# Mutating a minibinder against a Trichococcus CYTH domain-containing protein

One phenylalanine on the target, a CYTH domain-containing protein from Trichococcus, touches both helices of a 66-residue minibinder. Basic side chains lie to one side of it, facing the binder's acidic loop, and a hydrophobic surface runs along the binder's helices.

Target sequence: MLNVDMIEYYFSLQYKLPNARLRVLQYREEFYRNQTLHSYFTYSEGRWMVRGFRQDVQVVNLLDTLLALERYIEILEFKLKHFRLFLQELPREDRVMLNKKYFHKRELPDTENLRNVEKLCFSEVQEIEEAACFRFKFYEMPDFLIEAAEILDLEDENFTESFSVNFAAMLELLGVGSE

Starting binder: MSSEILKLFAKAEKLMLKLGDIIDDDDDDDDSDSSLIEDVFDVMDDLDKAIRKEQIKQQKKNRKKR

This is the structural model for those sequences.
Amino acid sequence: MLNVDMIEYYFSLQYKLPNARLRVLQYREEFYRNQTLHSYFTYSEGRWMVRGFRQDVQVVNLLDTLLALERYIEILEFKLKHFRLFLQELPREDRVMLNKKYFHKRELPDTENLRNVEKLCFSEVQEIEEAACFRFKFYEMPDFLIEAAEILDLEDENFTESFSVNFAAMLELLGVGSE
Amino acid sequence: MSSEILKLFAKAEKLMLKLGDIIDDDDDDDDSDSSLIEDVFDVMDDLDKAIRKEQIKQQKKNRKKR
């Protein structure tokens, strides 16, 4: 049960990552738009640490959030890259069987061959998770990455509709600056 | 707005709709599935680069107005 959930998650990254990347670009646009306004008020208002600190905290929070989102995307891309390499190295029959069950979400007979391929797949996923911890230098998922995952809402099953909505929102953000 | 960005967005949306179609499809052509996924990531890379350039360009433009 838990093994199946992890395999499903890795297959879902193939269509969830584009939305996540678009969301990060939206946050970056928000940062650029707010950076100019907040910097002006912080400096020209003359309030010592309280006003500047509040406005500086807002700018720092946006930057911290953006950096966390970008790091999370890097981690997901690393995981998916290695997972896709694993899939390509499988015999075609095994890869097609996993794609049927986890990418196309079809019911397959519970055969010994399927269980063996799933065990191999889960073992690879565990190795990728450990490699990500080593590559990005964390032992457990840090709080800032958990928050990044919540912001990106990677559990959206209607990924094409979500992409179109995020696309329209991004165009509106960019169009405000093109007048 | 850059015409390059608009073209990349249109391409990305078309590929994402096709990706949704193949997920629901009975076709078991895993090579075609993998190729489409790579095409989506490639266009997202191009889009990311184009938007980042526009964001930097707009930031420089805003500083000159000051």
């Amino acid at each position: 049960m838990l093994n199946v959930d992890m395999i499903e998650y890795y297959f879902s990254l193939q269509y969830k990552l584009p939305n996540a990347r678009l969301r990060v670009l939206q946050y970056r646009e928000e940062f650029y738009r707010n950076q100019t306004l907040h910097s002006y008020f912080t400096y020209s208002e003359g309030r010592w640490m309280v006003r500047g600190f509040r406005q500086d905290v807002q700018v720092v929070n946006l930057l911290d959030t953006l950096l966390a989102l970008e790091r999370y995307i890097e981690i997901l891309e690393f995981k998916l890259k290695h997972f896709r390499l694993f899939l390509q190295e499988l015999p075609r029959e095994d890869r097609v069987m996993l794609n049927k069950k986890y990418f196309h979400k079809r019911e397959l007979p519970d055969t010994e061959n399927l269980r063996n391929v799933e065990k191999l797949c889960f073992s690879e996923v565990q190795e990728i998770e450990e490699a990500a911890c080593f590559r990005f230098k964390f032992y457990e998922m840090p709080d800032f990455l958990i928050e990044a995952a919540e912001i990106l809402d990677l559990e959206d099953e209607n990924f094409t509709e979500s992409f179109s909505v995020n696309f329209a929102a991004m165009l509106e953000l960019l169009g405000v600056g093109s007048e | 707005m850059s015409s390059e960005i608009l073209k990349l967005f249109a391409k990305a949306e078309k590929l994402m709709l096709k990706l949704g179609d193949i997920i629901d499809d009975d076709d078991d052509d895993d090579d075609s599935d993998s190729s489409l996924i790579e095409d989506v990531f490639d266009v997202m890379d191009d889009l990311d680069k184009a938007i980042r350039k526009e964001q930097i360009k707009q930031q420089k433009k805003n500083r000159k107005k000051r």

None of these binders has been made or assayed, so every structure and binding effect is a prediction. Each round mutates the baseline, meaning the best design so far. Target residues are labelled as such, and all others belong to the binder.

## Round 1: Glu13Phe

For binding to the target, is Glu13Phe an upgrade or a downgrade?

Result: A large predicted downgrade. In helix 1, Glu13 hydrogen-bonds to target Ser164 and rests against target Phe167. The variant has no reliable placement, so the contacts cannot show whether the lost bond or the added ring is responsible. The starting design remains the baseline.

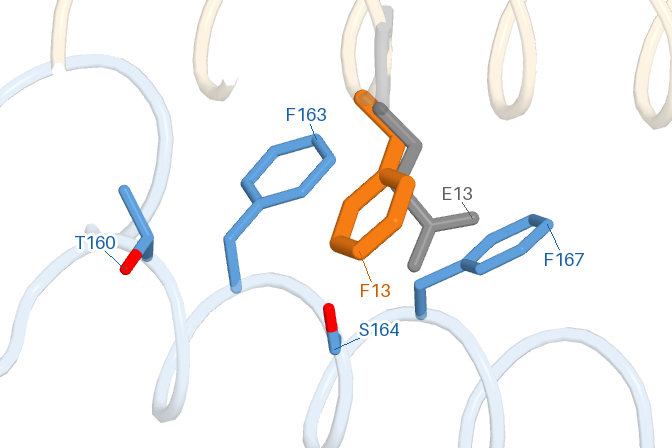
Glu13Phe overlaid on the baseline pose, with the old side chain gray, the new one orange, and target Phe163, Ser164 and Phe167 blue. These views use one predicted model apiece and draw its polar contacts as dashes; the description keeps to bonds found in a majority of the models.

## Round 2: Gln58Met

At your best estimate, does Gln58Met strengthen, weaken or preserve binding?

Result: Preserves it, by this prediction. Gln58, in helix 2, has no lasting partner, and methionine only grazes target Glu179. The position seems too peripheral to matter much, and the mutation is not kept.

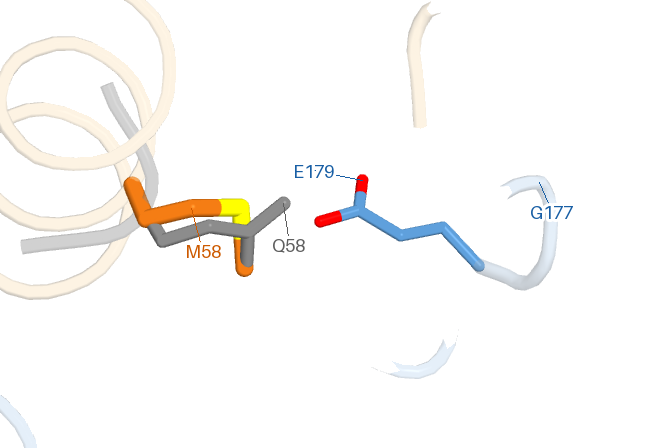
Gln58Met near target Gly177 and Glu179.

## Round 3: Leu6Ala/Phe9Tyr/Glu13Asp/Phe41Tyr

What is the likely effect of these four mutations?

Result: A large predicted loss in binding, so they are dropped. Phe9 and Phe41 originally lie against mostly nonpolar target residues. As tyrosines they hydrogen-bond to target Asn19 and Asn99, respectively, while Ala6 meets target Val176 and Asp13 keeps the bond to target Ser164. The binder shifts, separating Met16 from target Pro18 and Phe163. The new hydrogen bonds may come at the expense of packing.

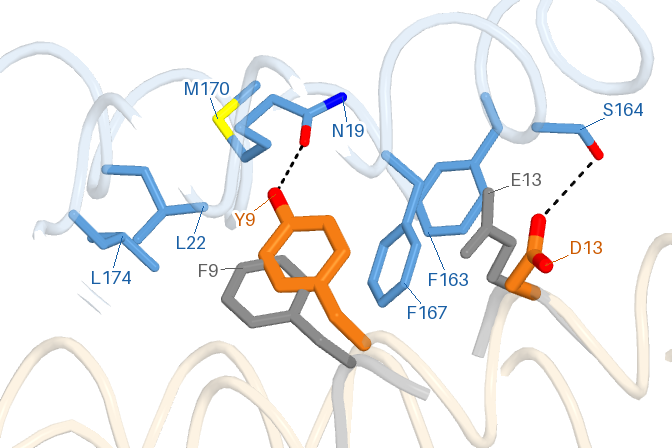
Phe9Tyr/Glu13Asp near target Asn19, Ser164 and Phe167, with the old binder overlaid on the new pose.

## Round 4: Gln59Met

Does binding rise after Gln59Met?

Result: No, predicted binding falls sharply. Gln59 leans on target Tyr32 late in helix 2. Methionine could in principle do the same, yet the variant cannot be placed with confidence. The contacts do not explain this, and Gln59 stays.

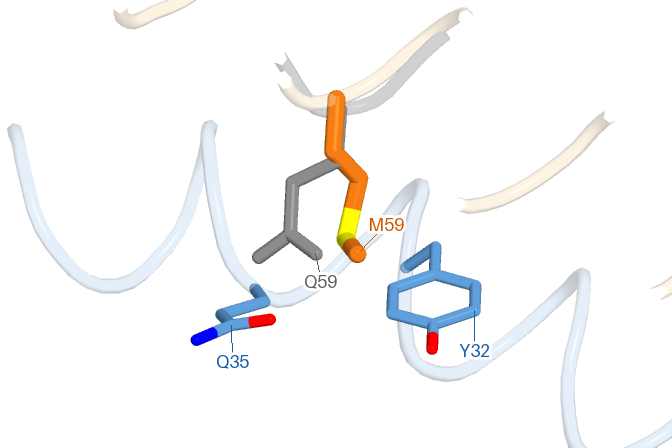
Gln59Met overlaid on the baseline pose beside target Tyr32 and Gln35.

## Round 5: Met1Lys/Met16Arg/Asp30Asn/Ile37Leu

Which label fits this set: beneficial, detrimental or neutral?

Result: Strongly detrimental in the prediction, with no dependable bound structure. In the baseline, Met1 touches target Leu174, and Met16 nestles among target Pro18, Phe159 and Phe163. Charges probably suit these greasy sites poorly. However, Asp30 also loses its charge and Ile37 changes shape beside target Phe103, so no single cause is established. The baseline stands.

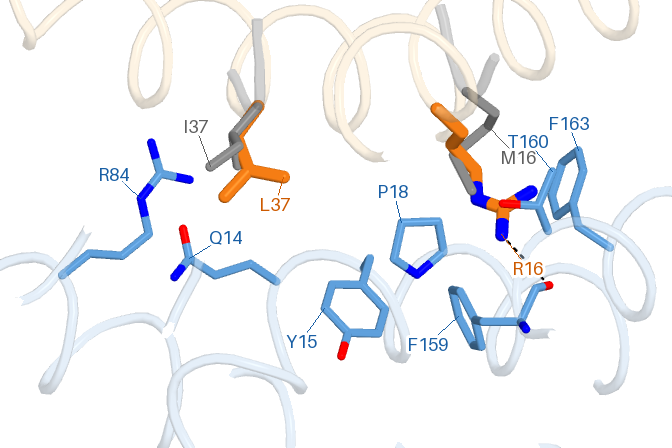
Met16Arg/Ile37Leu with target Gln14, Pro18, Arg84, Phe159 and Phe163.

## Round 6: Met16Gln/Ile22Leu/Met44Leu/Arg66Met

Should this variant be a priority when choosing binders to make?

Result: No, set it aside; predicted binding falls steeply and its position becomes uncertain. Met16 and Met44 reach target Pro18 and Phe163 from different helices, while Ile22 lies on target Phe103. Added polarity at 16 and altered branching at 22 and 44 may spoil that fit. Arg66 has no stable contact to lose.

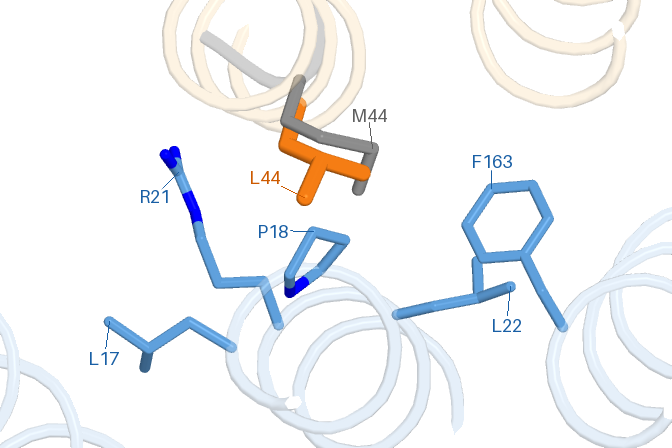
Met44Leu overlaid on the baseline pose among target Pro18, Arg21, Leu22 and Phe163.

## Round 7: Ile23Trp/Asp30Trp/Gln55Asn/Arg66Asn

Is this combination an upgrade or a downgrade?

Result: A large computed downgrade, and it is discarded. Ile23 fits against target Tyr15, Phe103 and Phe159, and Asp30 pairs with target Arg92 and Arg95. Tryptophan may be too bulky at either site, and the shorter Asn55 may miss target Glu29. Without a trustworthy structure, these remain guesses.

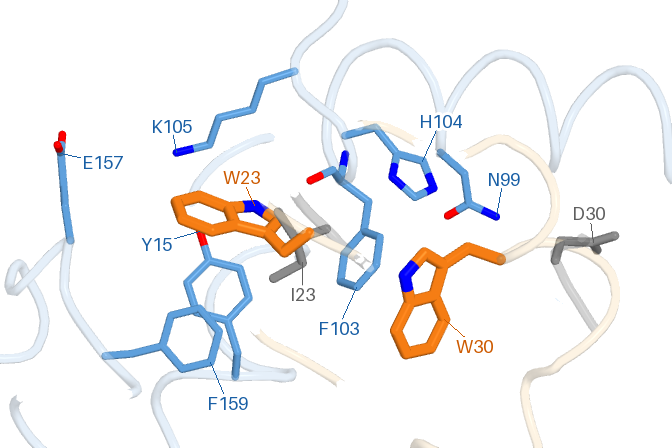
Ile23Trp/Asp30Trp overlaid on the baseline pose near target Tyr15, Asn99, Phe103 and Phe159.

## Round 8: Ile5Trp/Asp28Glu/Asp45Met/Arg66Asn

Would you expect this set to strengthen, weaken or preserve binding?

Result: Weaken it greatly, by this prediction, with no convincing pose. Asp45 forms a salt bridge to target Arg21 that methionine cannot make, and lengthening Asp28 may disturb its bridges to target Lys100 and Arg106. Ile5 only skims target Leu174, though a large ring there could also contribute. None is kept.

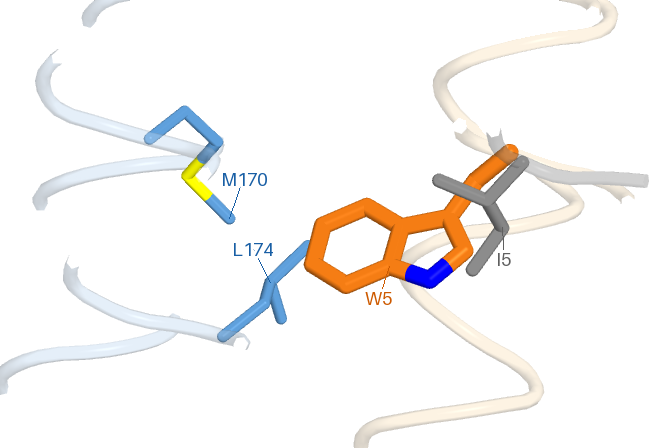
Ile5Trp overlaid on the baseline pose beside target Met170 and Leu174.

## Round 9: Met16Val/Leu19Lys/Asp27Thr/Asp28Ala

What are these mutations likely to do?

Result: A large loss in binding is predicted, and no clear docking emerges. Leu19 normally lies against target Tyr15 and Phe159, a plausibly poor home for lysine. Valine shortens the reach of position 16, and alanine removes the salt-bridging charge at 28, whereas Asp27 has little contact to lose. These effects cannot be separated, and the baseline holds.

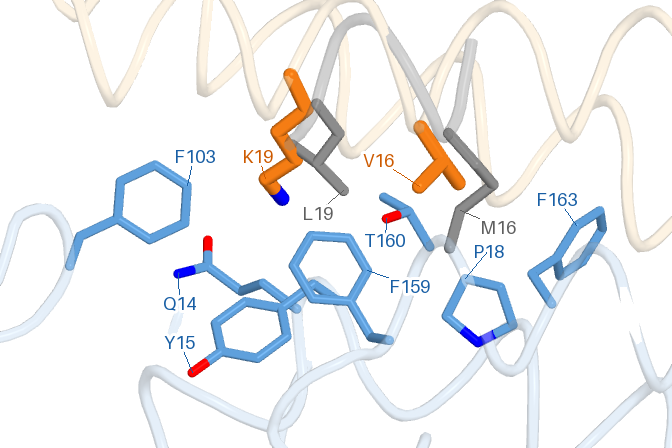
Met16Val/Leu19Lys overlaid on the baseline pose near target Tyr15, Pro18, Phe159 and Phe163.

## Round 10: Asp48Met

Does binding rise after Asp48Met?

Result: No, it is predicted to fall. In helix 2, methionine keeps the contact with target Leu25 and adds target Arg21. Helix 1 gains some contacts too, but Phe9 leaves target Leu22, Met170 and Leu171. That rearrangement may outweigh the local gain, and Asp48 stays.

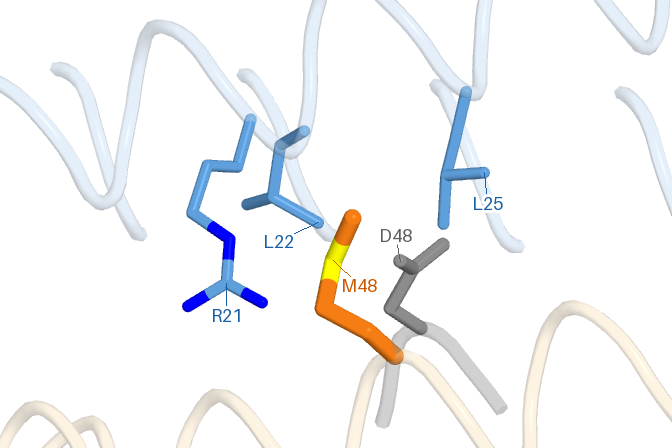
Asp48Met with target Arg21, Leu22 and Leu25.

## Round 11: Asp27Leu

Is Asp27Leu beneficial, detrimental or neutral?

Result: Neutral, as modelled. From the loop, Asp27 merely brushes target His104 and Arg106, and leucine brushes only the histidine. This particular charge appears dispensable, but the baseline is unchanged.

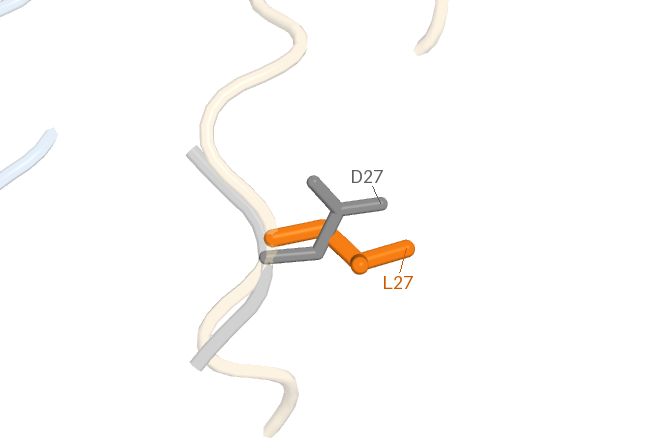
Asp27Leu, with no target residue near enough to draw.

## Round 12: Leu17Val/Asp26Glu/Met44Tyr/Gln55Thr

Does this variant deserve priority for synthesis?

Result: No, pass it over; computed binding falls heavily. Tyr44 adds contact with target Leu22, and Thr55 with target Tyr43. However, Glu26 gives up the salt bridge and backbone hydrogen bond to target Arg106, and Val17 loses a faint contact. Ala12 also parts from target Phe163, and Glu13 from target Ser164. The losses in the loop and helix 1 probably exceed the gains.

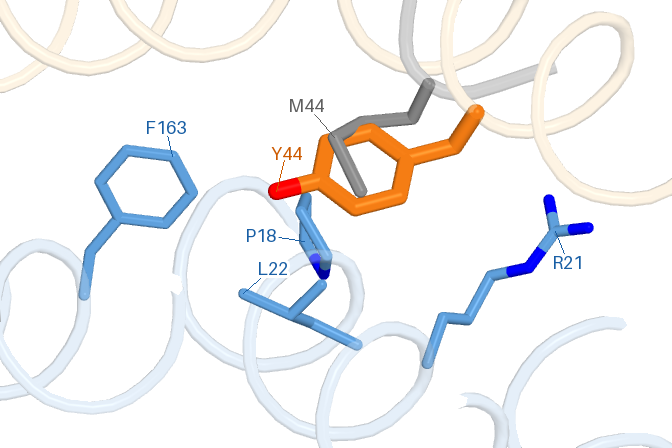
Met44Tyr among target Pro18, Arg21, Leu22 and Phe163.

## Round 13: Ser34Pro/Val40Phe/Phe41Arg/Gln58Glu

Do these helix 2 mutations make an upgrade or a downgrade?

Result: A large predicted downgrade, with no settled binding position. Phe41 sits against target Gln14, Leu17, Pro18 and Leu80, where arginine might bury a charge. Phe40 could crowd target Pro18, and proline lacks the hydroxyl that Ser34 offers target Arg84. Any of these could contribute, and the set is rejected.

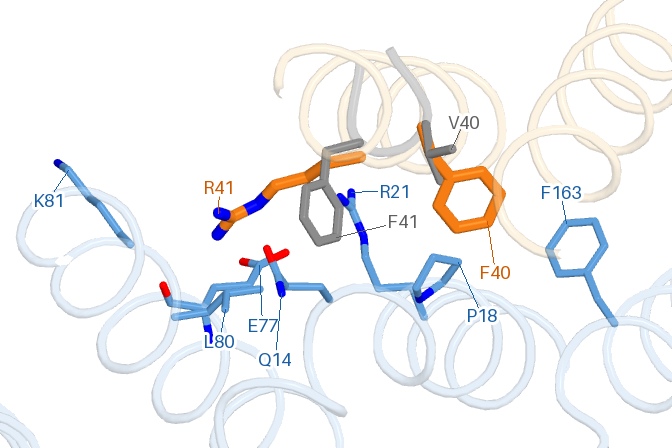
Val40Phe/Phe41Arg overlaid on the baseline pose near target Gln14, Pro18, Glu77 and Leu80.

## Round 14: Asp30Val

What is your estimate for Asp30Val: does it strengthen, weaken or preserve binding?

Result: Strengthens, by this prediction. At the start of helix 2, Asp30 forms salt bridges with target Arg92 and Arg95 and touches target Val96. Valine instead fits against target Arg95, Val96 and Asn99. Neighbouring Asp31 picks up the bridge to target Arg95, and Asp33 gains a hydrogen bond to target Asn99. A compact nonpolar residue seems to suit this spot when an adjacent acid handles the charge. The variant becomes the baseline.

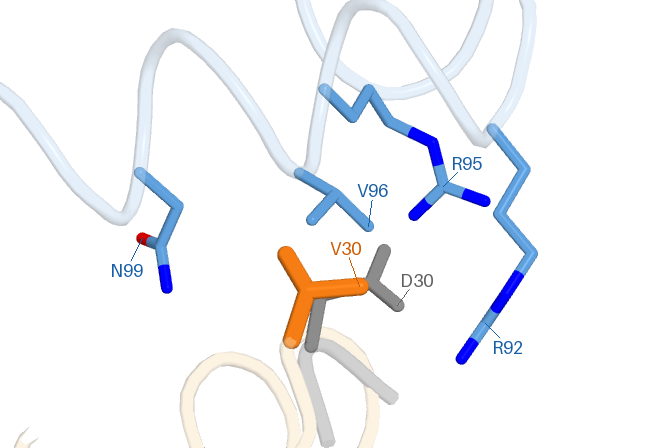
Asp30Val with target Arg92, Arg95, Val96 and Asn99.

## Round 15: Asp31Asn

What is the likely effect of Asp31Asn?

Result: A large loss in predicted binding, leaving the pose unresolved. With valine at 30, Asp31 supplies the salt bridges to target Arg92 and Arg95. Asparagine is similar in size but neutral, which suggests that the charge is what matters. Asp31 stays.

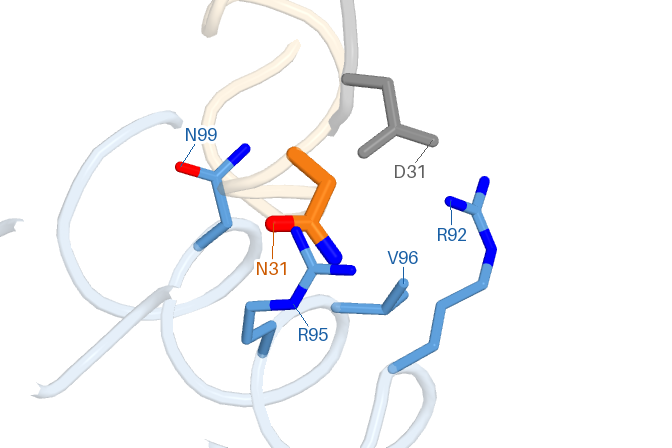
Asp31Asn overlaid on the baseline pose near target Arg92 and Arg95.

## Round 16: Phe9Leu/Glu13Tyr/Ser34Phe/Gln55Arg

Does binding rise after these four mutations?

Result: Yes, it is predicted to rise, and all four join the baseline. Leu9 keeps only target Phe167 among its former partners. Tyr13 loses the bond to target Ser164 but lies against target Phe163 and Phe167. Phe34 retains the backbone hydrogen bond to target Arg84 and spreads over target Arg84, Leu87 and Gln88. Arg55 turns a hydrogen bond with target Glu29 into a salt bridge and contacts target Tyr32.

New packing and charge pairing plausibly explain the gain, but no mutation earns individual credit. The contrast with Glu13Phe could reflect either the tyrosine hydroxyl or the accompanying mutations, such as the smaller neighbour at 9.

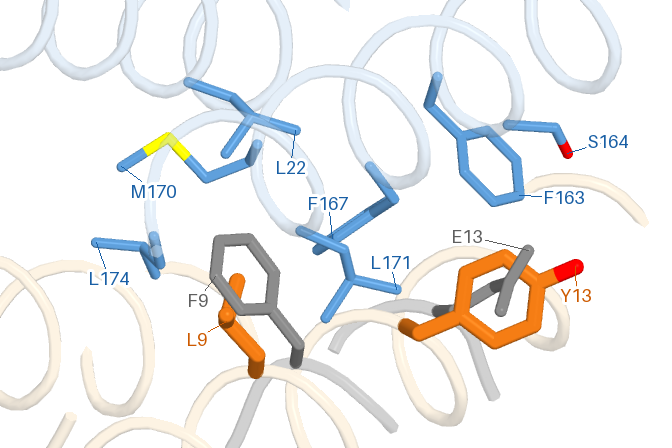
Phe9Leu/Glu13Tyr with target Leu22, Phe163, Ser164, Phe167 and Met170.

## Round 17: Ile22Val/Asp31Asn/Asp33Glu/Ile37Gln

Would you label this set beneficial, detrimental or neutral?

Result: Strongly detrimental, as computed, and it is not adopted. Positions 22, 33 and 37 all lose contact with target Phe103. Hydrogen bonds from 22 and 33 to target His104 disappear, and Asn31 touches target Arg95 without a salt bridge. A new bond from Gln37 to target Gln14 is apparently too little compensation.

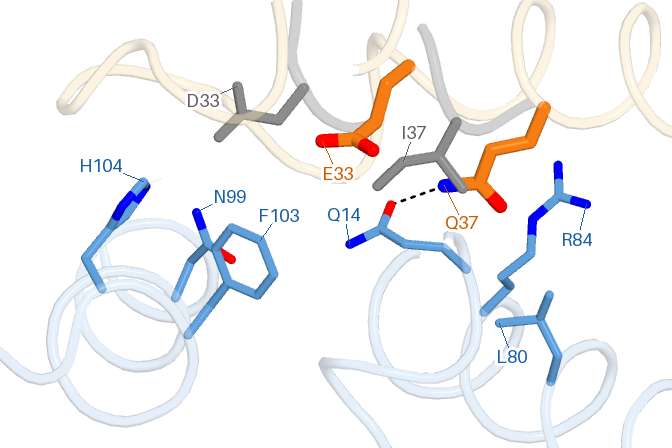
Asp33Glu/Ile37Gln near target Gln14, Asn99, Phe103 and His104.

## The final design and what the target wants

The best design overall carries Phe9Leu/Glu13Tyr/Asp30Val/Ser34Phe/Gln55Arg. It is predicted to bind better than the start, and its interface is modelled with confidence.

Final binder: MSSEILKLLAKAYKLMLKLGDIIDDDDDDVDSDFSLIEDVFDVMDDLDKAIRKERIKQQKKNRKKR

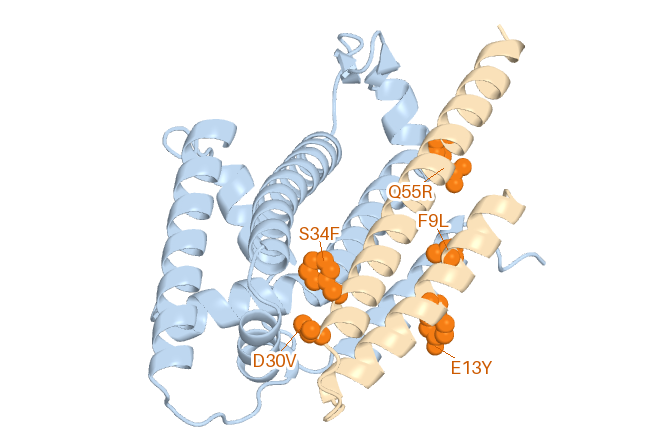
The final complex, with the target pale blue, the binder pale orange and the side chains that differ from the start as orange spheres.

The predictions favor a largely nonpolar face across both helices. Leu9, Tyr13 and Met16 cover the region of target Phe163 and Phe167, while Leu19 and Ile23 meet target Tyr15 and Phe159. Ile22, Ile23 and Ile37 surround target Phe103, Val40 and Phe41 cover target Pro18, and Phe34 reaches target Leu87. Most of these positions change only in groups, so their individual requirements are inferred.

Around that face, the predictions favor complementary charges: acids at 26, 28 and 45 for target Arg106, Lys100 and Arg21, respectively, and arginine at 55 for target Glu29. Single mutations most clearly support valine at 30 beside aspartate at 31, which pairs with target Arg92 and Arg95.

They disfavor neutralizing Asp31, placing methionine at 48 or 59, and introducing Phe13 alone. Combinations that put charged or polar side chains at 16, 19, 37 or 41 also fare poorly. Positions 27 and 58 tolerate the nonpolar replacements tried, and an added contact elsewhere seems worthwhile only when the main packing and charge pairs survive.